Designing an antibody against ribonuclease VapC22

How does an antibody grip a surface where charged side chains, greasy patches and exposed backbone lie side by side? Covering the greasy parts releases water, but any polar group buried along the way needs a new partner. That is our problem on the bacterial ribonuclease VapC22, and we approach it with an antibody Fv.

Here is the target: MKLLLDTHTLLWLVEGDAKLTERAADVVADSEAELFLSPASCWELGIKVGLGKIQLQEPLVDYLHDAVRLYELTVLPIGFAHVARVATLPHHHKDPFDRLLVAQALENGLTLLSGDKQLDAYGVARIW

And here is the starting antibody: VH: EVQLVESGAEVKKPGSSVKVSCKASGDTFNTLPISWVRQAPGQGLEWMGGIIALRGTVNYAQKFQGRVTITADESTSTAYMELSSLRSEDTAVYYCARGSPTYESPILARHVFAVWGQGTTVTVSS VL: QSALTQPASVSGSLGQSVTISCTGSSSDRFYGKFVSWYQQHPGKAPNLMIYDNERASGVSNRFSGSKSGNTASLTISGLQAEDEADYYCSSPALLPHIVFGGGTKLTVL

Folding the sequences together gives this model.
Amino acid sequence: MKLLLDTHTLLWLVEGDAKLTERAADVVADSEAELFLSPASCWELGIKVGLGKIQLQEPLVDYLHDAVRLYELTVLPIGFAHVARVATLPHHHKDPFDRLLVAQALENGLTLLSGDKQLDAYGVARIW
Amino acid sequence: EVQLVESGAEVKKPGSSVKVSCKASGDTFNTLPISWVRQAPGQGLEWMGGIIALRGTVNYAQKFQGRVTITADESTSTAYMELSSLRSEDTAVYYCARGSPTYESPILARHVFAVWGQGTTVTVSS
Amino acid sequence: QSALTQPASVSGSLGQSVTISCTGSSSDRFYGKFVSWYQQHPGKAPNLMIYDNERASGVSNRFSGSKSGNTASLTISGLQAEDEADYYCSSPALLPHIVFGGGTKLTVL
Repeated sequence: MKLLLDTHTLLWLVEGDAKLTERAADVVADSEAELFLSPASCWELGIKVGLGKIQLQEPLVDYLHDAVRLYELTVLPIGFAHVARVATLPHHHKDPFDRLLVAQALENGLTLLSGDKQLDAYGVARIW
Repeated sequence: EVQLVESGAEVKKPGSSVKVSCKASGDTFNTLPISWVRQAPGQGLEWMGGIIALRGTVNYAQKFQGRVTITADESTSTAYMELSSLRSEDTAVYYCARGSPTYESPILARHVFAVWGQGTTVTVSS
Repeated sequence: QSALTQPASVSGSLGQSVTISCTGSSSDRFYGKFVSWYQQHPGKAPNLMIYDNERASGVSNRFSGSKSGNTASLTISGLQAEDEADYYCSSPALLPHIVFGGGTKLTVL
């Protein structure tokens, strides 16, 4: 199963937050699951750290490297096909980070690992 | 140097509760988790749960969920573990433990118990 | 059963080397990947020896860690009488959860 994390899921995994469901925890622990991280989520996290909305226990670069190592994340580059698909998405909401994640998931056949039920409106596969 | 000092031995009856304290010295009480690990006589080590005082984040092993409460008092640098509904199988030595800030990654340091308390023996008998 | 499998006992002669294994499930992402090793003498708290193949501060260079796949190994060279103890591996699970191996009793002959 190929899973794309959103920003909150990354944070909850690394911090051990109880908002992570048992189902999400089980799929992440399975070594057969391929876990993907978008630069869009990294950028969103960087904005939130810079605004003081999130405090990390280490510099952001080291936090991301540790997360990638611990969870064996594959960073999925943003390509023109992803950007083009964003332009054709319905306007169910305005969050540019979520819309790009949806586009990447649809374009690459990934399932979103996200607690955000609003993303279902795009017809993307989602687990939580 | 960082030290963890636990409260003294306890003898308890089945069905009661026990609360063990763990006083930390040093400047990292708030940033690294204090974990609780138990060891029944002749048995191995078993992680029960842990707390990061600054964040108030507490996590429990599934086996102890609902019976264990882990808390911290930042003003006294003391963590507490309370185990309720005691059974004879809860007879064990209870350790507190934590990482060291000298390791390269705060996230990975959470998994490494560089400092241990001396252990608190809890005996549950009728 | 523990999620980390260790042999129940190992033995070696004075001056020889011994290796203790710690194997996680190949179906689990975490077990056996970032392994720490603890030494415990009778009546004492555990003592950190190795974390992710690195020696803890003050630990003799006779102790070394290695890993391959989902198996970590603790090697003790130049065995001495004081090395006779119980040895536990540990691994992260989904953060911040931790699991311990069942322990290995080392006997020095």

All the structures and binding effects I describe come from computation, and none from a laboratory measurement. Antibody residues are labelled heavy or light and numbered sequentially along each chain; all others belong to the target. Each candidate is made from the working design, our best so far, and compared with it.

1. We begin with light P96N, which is predicted to boost binding. The proline, in CDR-L3, has no lasting contact with the target, whereas asparagine hydrogen-bonds to the backbone of Glu15. An amide can donate hydrogen bonds and proline cannot, which probably explains the gain, even though light Phe30 loses its packing against Ala29. This becomes the working design.

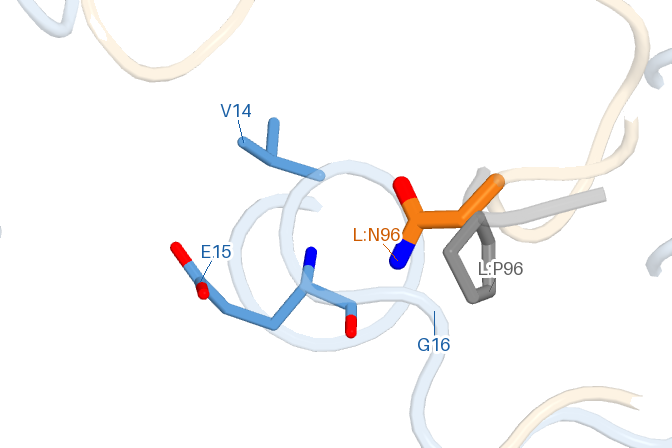
Light P96N beside Val14, Glu15 and Gly16, with the old side chain gray, the new one orange and target residues blue. Dashes in these pictures mark polar contacts in a single prediction; some don't hold up in repeat predictions, and the text doesn't count them.

2. Heavy I52L and R110K, together with light P92L, are predicted to diminish binding. In CDR-H3, lysine keeps the arginine's salt bridge to Glu15 and its bond to the Val14 backbone, but drops the hydrogen bond to Gln57. Light Leu92 packs more closely against Leu70, while heavy Leu52 stays marginal. Elsewhere, heavy Asn59 loses its bond to Gly16 and packing on Tyr71 thins. Lysine's smaller head group may bridge fewer partners, though we cannot separate the mutations. We keep none.

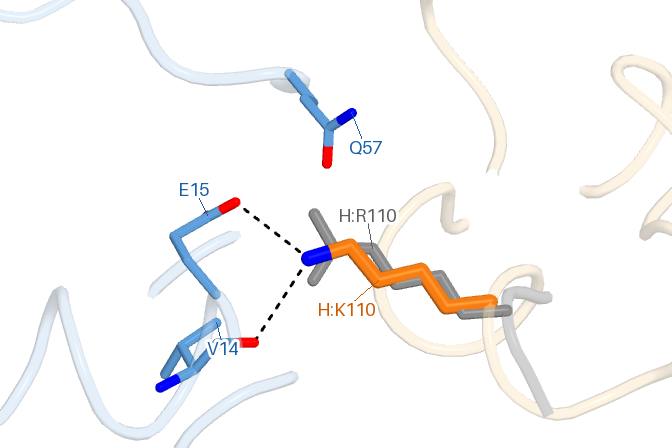
Heavy R110K with target residues Val14, Glu15 and Gln57.

3. Now take heavy I107W and L108Y with light F30L and F34D, a set predicted to destabilize the complex severely. Heavy Ile107 nestles against Val14, Tyr63 and Asp66; tryptophan leaves them for Leu70. Heavy Leu108 rests on Arg69 and Leu70; tyrosine finds no stable partner. Light Leu30 preserves the old packing, while light Asp34 trades packing for a salt bridge with Arg69, just as light Asp52 loses its own. Perhaps the larger rings fit this helical surface poorly. The working design stands.

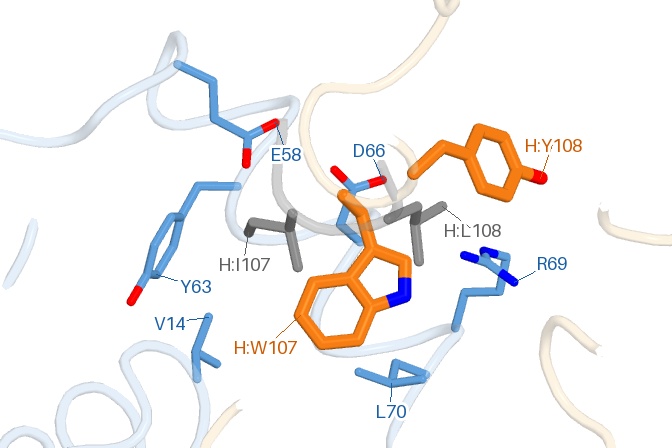
Heavy I107W and L108Y among target residues Val14, Tyr63, Asp66, Arg69 and Leu70.

4. Light L95M is predicted to leave binding about the same. Leucine lies against Gly16 and Leu20 in a target loop, and the longer, more flexible methionine reaches Asp17 as well. That extra reach brings no evident benefit, so leucine stays.

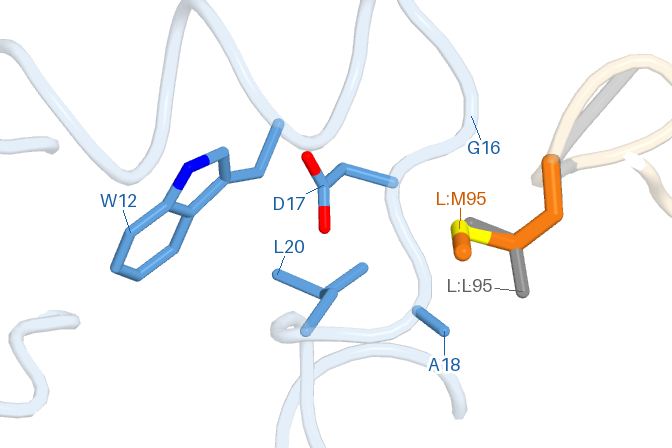
Light L95M near target residues Trp12, Gly16, Asp17 and Leu20.

5. With heavy T31K plus light F30L and L94V, the candidate is predicted to stabilize the complex. Heavy position 31 bonds to Gln57 through its own backbone, so lysine serves as threonine did. Light Leu30 covers Leu70 and Tyr71, like the phenylalanine before it. At light 94, packing shifts from Ala25, Val28 and Tyr71 to Val28 and Ala29, and neighbouring light Leu95 picks up Ala25. Smaller hydrophobic residues may let these loops settle against the helices, but the credit belongs to the set. We carry all three forward.

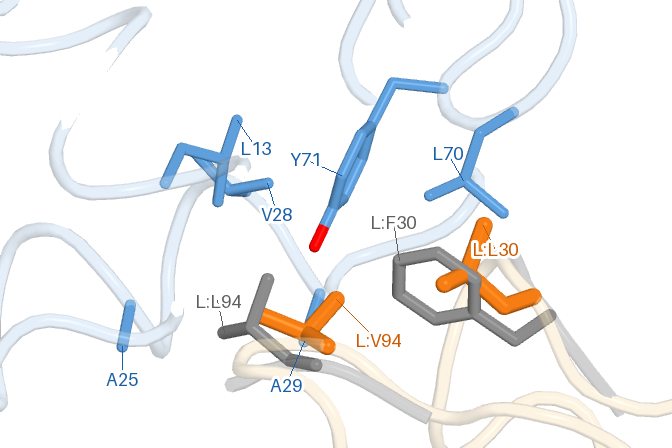
Light L94V and F30L with target residues Ala25, Val28, Ala29, Leu70 and Tyr71.

6. Heavy P106K, I107N and H111F are predicted to diminish binding sharply, and the antibody docks differently. Heavy Pro106 lies against Gln57 and Glu58, but the lysine turns up beside Glu22 and Ala29, forming a salt bridge with Asp26. Heavy Asn107 leaves the patch around Val14 and Tyr63 for Asp17 and Leu20, and heavy position 111 moves from the edge of Leu70 to Gly16. Making the hydrophobic tip of CDR-H3 polar plausibly removes an anchor. We set this candidate aside.

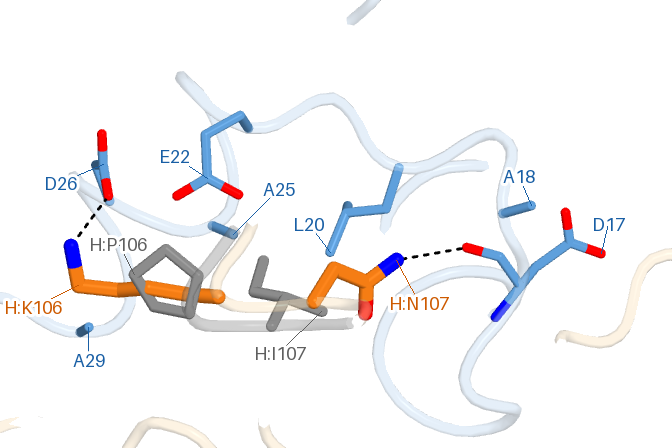
Heavy I107N and P106K near Asp17, Leu20, Glu22, Asp26 and Ala29, with the old binder laid onto the new pose.

7. Consider heavy K31V, S105T and L108Y with light R29S. They are predicted to destabilize the complex greatly, and no reliable docking emerges, so I can only tell you what the original residues do. Heavy Lys31 bonds to Gln57, heavy Ser105 bonds to Asp66, and heavy Leu108 covers Arg69 and Leu70. Light Arg29, in CDR-L1, hydrogen-bonds to the backbone of Val28, Asp30 and Ala33 while lying against Leu35. Serine seems too short for that job, although heavy L108Y is also a suspect. Nothing is kept.

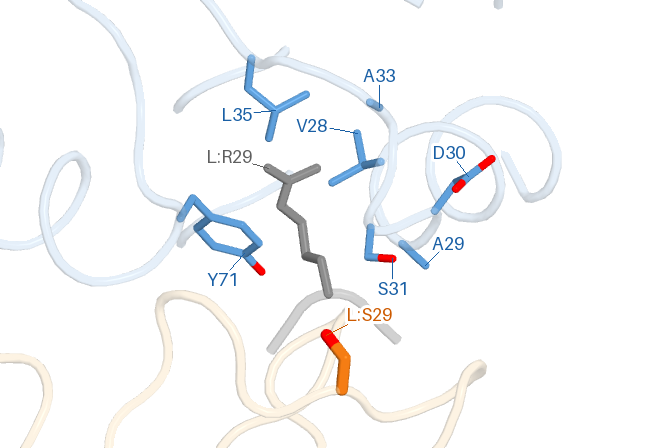
Light R29S laid onto the earlier design's pose, near Val28, Asp30, Ala33 and Leu35.

8. For heavy T57I, predicted binding is essentially unchanged. This CDR-H2 threonine only grazes Glu15 and Gly16, and isoleucine makes fuller contact with Glu15. Hydrocarbon against a charged residue probably earns little, and we retain threonine.

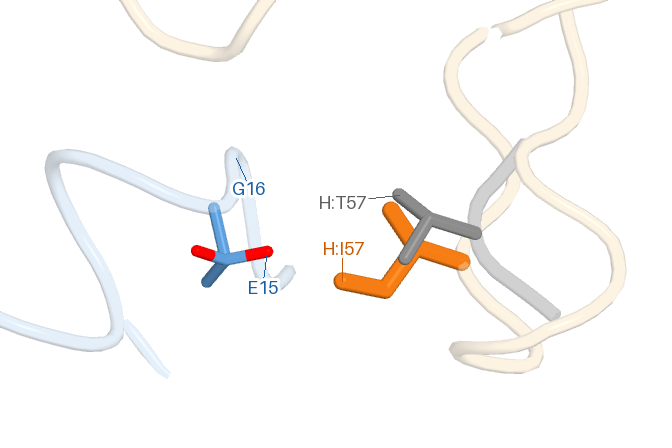
Heavy T57I beside target residues Glu15 and Gly16.

9. Heavy E104T and H111F, joined by light F34Y and L95M, are predicted to boost binding. Light Tyr34 keeps the ring packing on Arg69 and Leu70 and adds a hydrogen bond to the Arg69 backbone, something its hydroxyl makes possible. Light Met95 extends to Asp17 but gives up a backbone bond to Tyr71, and light Asn96 gains packing on Gly16. Both heavy positions have little or no target contact, before or after. Since the methionine alone was neutral, tyrosine is a tempting explanation, but it is not isolated. All four enter the working design.

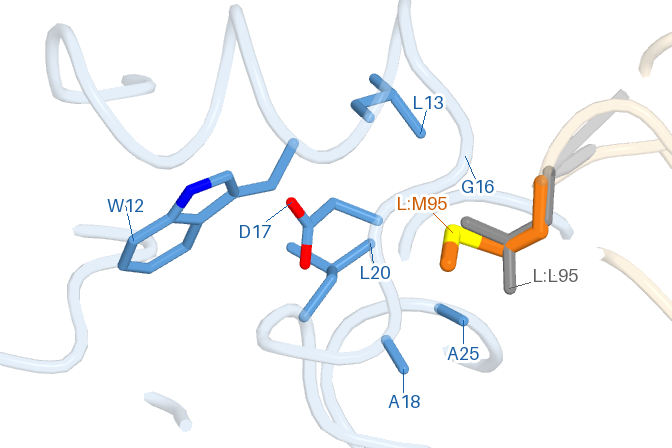
Light L95M with target residues Gly16, Asp17, Leu20 and Ala25.

10. The combination of heavy A53P, R55S and R110A with light R29K is predicted to diminish binding. Both heavy arginines form salt bridges with Glu15, and their short replacements lose touch with the target; heavy position 53 makes no contact either way. Light Lys29 still bonds to Ala29 and Ala33, but no longer to Val28 or Asp30. The bonds from heavy Lys31 and heavy Asn59 also vanish. The cost probably reflects this broad loss of polar contacts, and we keep the arginines.

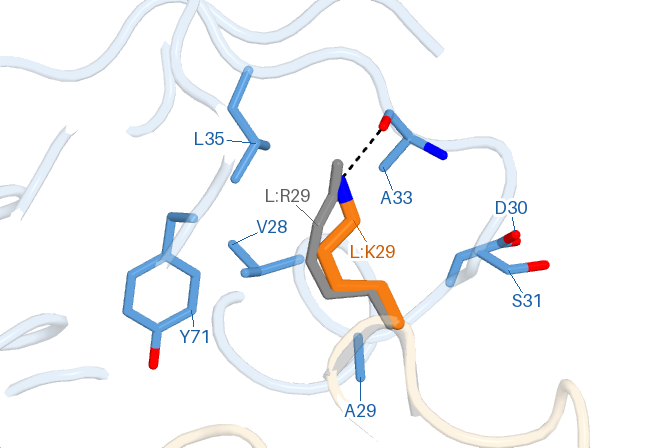
Light R29K among target residues Val28, Ala29, Asp30, Ser31 and Ala33.

11. Heavy T57I with light D28N, Y34F and A56S leaves the predicted stability of the complex about level. Heavy Ile57 again meets Glu15, light Asn28 remains peripheral, and light position 56 stays clear of the target. Light Phe34 loses the bond to Arg69, light Asn96 loses its bond to Val14, and packing on Val28 recedes. Meanwhile, light Ser26 and light Ser27 gain backbone bonds to Ser31. Gains and losses may cancel, and the tyrosine hydroxyl appears dispensable in this setting. The working design is unchanged.

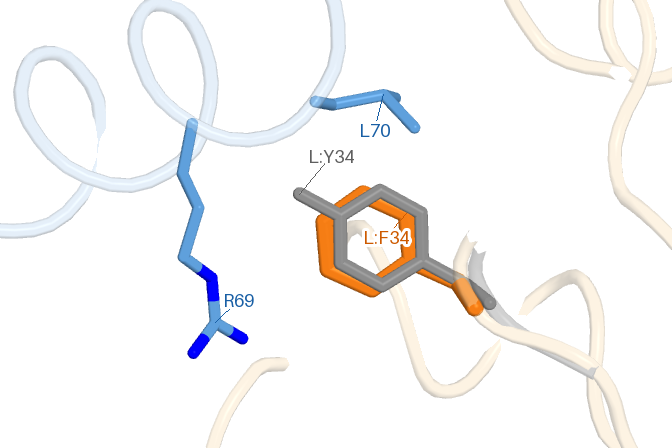
Light Y34F beside target residues Arg69 and Leu70.

12. On its own, light D28F is predicted to destabilize the complex markedly. Aspartate merely brushes Ala29, while phenylalanine bonds to it backbone to backbone, and light Ser26 gains bonds to Ser31. However, light Arg29 loses both its hydrogen bond and its packing with Val28, and heavy Asn59 releases Gly16. A bulky ring may disturb the loop that presents the arginine, but the contacts do not fully explain so large a drop. Aspartate stays.

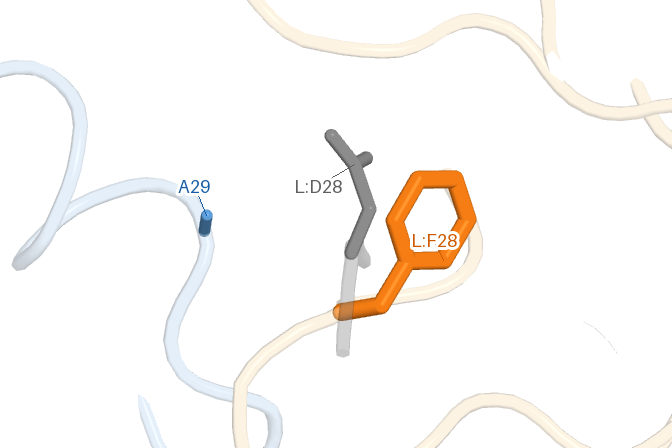
Light D28F next to target residue Ala29.

13. What about heavy R55Y? It is predicted to make little difference to binding. Arginine's salt bridge with Glu15 and its bond to the Gln55 backbone give way to a ring resting on Gln57. That packing may compensate, or Glu15 may be adequately served by heavy Arg110. With no gain, we leave the arginine in place.

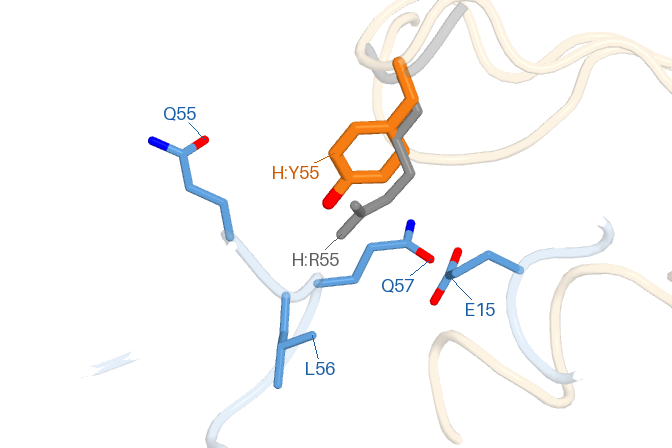
Heavy R55Y with target residues Glu15, Gln55, Leu56 and Gln57.

14. Heavy R110L is predicted to diminish binding. Arginine links the Val14 backbone, the Glu15 charge and Gln57, whereas leucine holds on to none of them. Notice that heavy Arg55 and heavy Arg110 pair with the same glutamate, yet every candidate replacing the latter has fallen behind. Its value probably lies in tying several polar groups together, and we keep it.

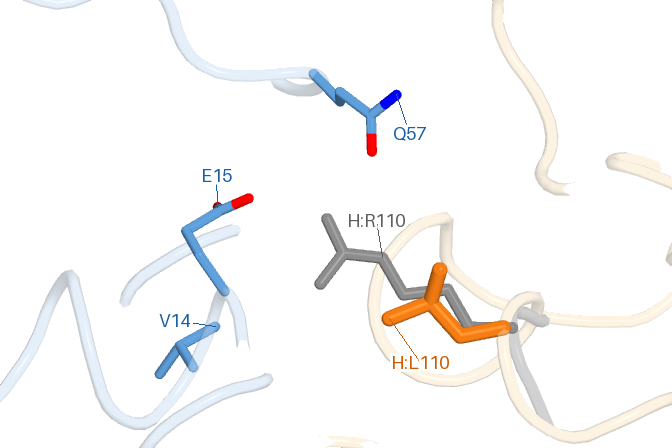
Heavy R110L near target residues Val14, Glu15 and Gln57.

15. Light R29E is predicted to destabilize the complex drastically, leaving no trustworthy bound arrangement to inspect. Arginine offers hydrogen-bond donors to the backbone of Val28, Asp30 and Ala33, where a helix gives way to a loop. Glutamate is shorter, negatively charged and lacks those donors, so the backbone carbonyls there would likely disfavor it. Arginine remains.

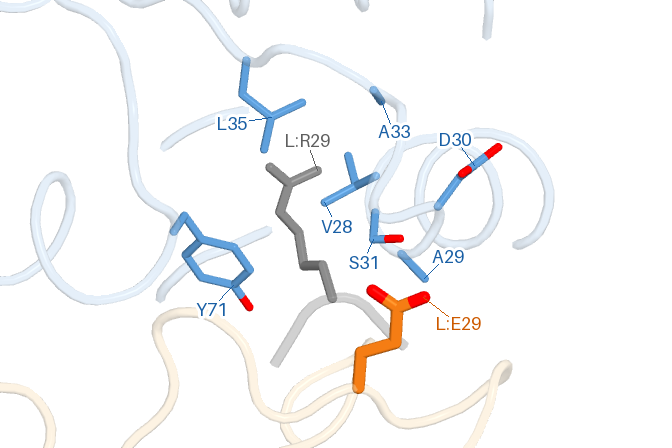
Light R29E laid onto the earlier design's pose, near Val28, Asp30, Ala33 and Leu35.

The best design overall is therefore candidate 9, which is predicted to boost binding greatly over the start. It carries heavy T31K, E104T and H111F, and light F30L, F34Y, L94V, L95M and P96N.

Here is its sequence: VH: EVQLVESGAEVKKPGSSVKVSCKASGDTFNKLPISWVRQAPGQGLEWMGGIIALRGTVNYAQKFQGRVTITADESTSTAYMELSSLRSEDTAVYYCARGSPTYTSPILARFVFAVWGQGTTVTVSS VL: QSALTQPASVSGSLGQSVTISCTGSSSDRLYGKYVSWYQQHPGKAPNLMIYDNERASGVSNRFSGSKSGNTASLTISGLQAEDEADYYCSSPAVMNHIVFGGGTKLTVL

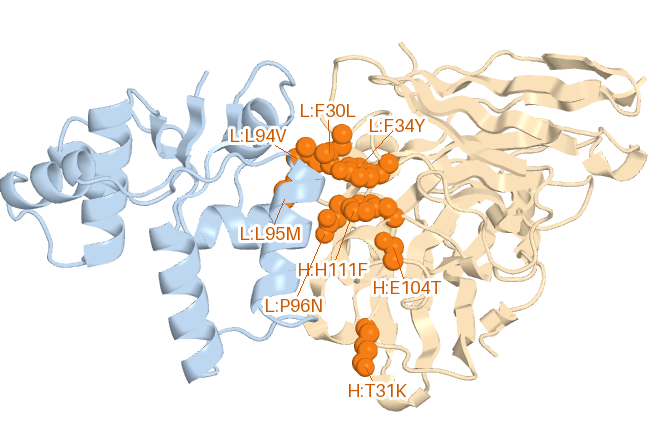
The whole final complex, with the target pale blue, the binder pale orange and side chains that differ from the start as orange spheres.

So what does VapC22 want from a binder? The predictions favor arginine at light 29, facing the backbone from Val28 to Ala33, and at heavy 110, joining Val14, Glu15 and Gln57. They also favor moderately sized hydrophobic residues: heavy Ile107 against Val14 and Tyr63, heavy Leu108 and light Leu30 around Leu70, and light Val94 on Val28 and Ala29. An aromatic ring at light 34 suits Arg69 and Leu70. Those packing preferences come from combined mutations, while the one gain traced to a single change is asparagine at light 96, a hydrogen-bond donor for the Glu15 backbone.

Heavy 55, heavy 57 and light 95 appear more forgiving. The predictions argue against shortening either key arginine or removing its charge, against a bulky ring at light 28, and, less certainly, against large aromatic or polar replacements at the hydrophobic tip of CDR-H3.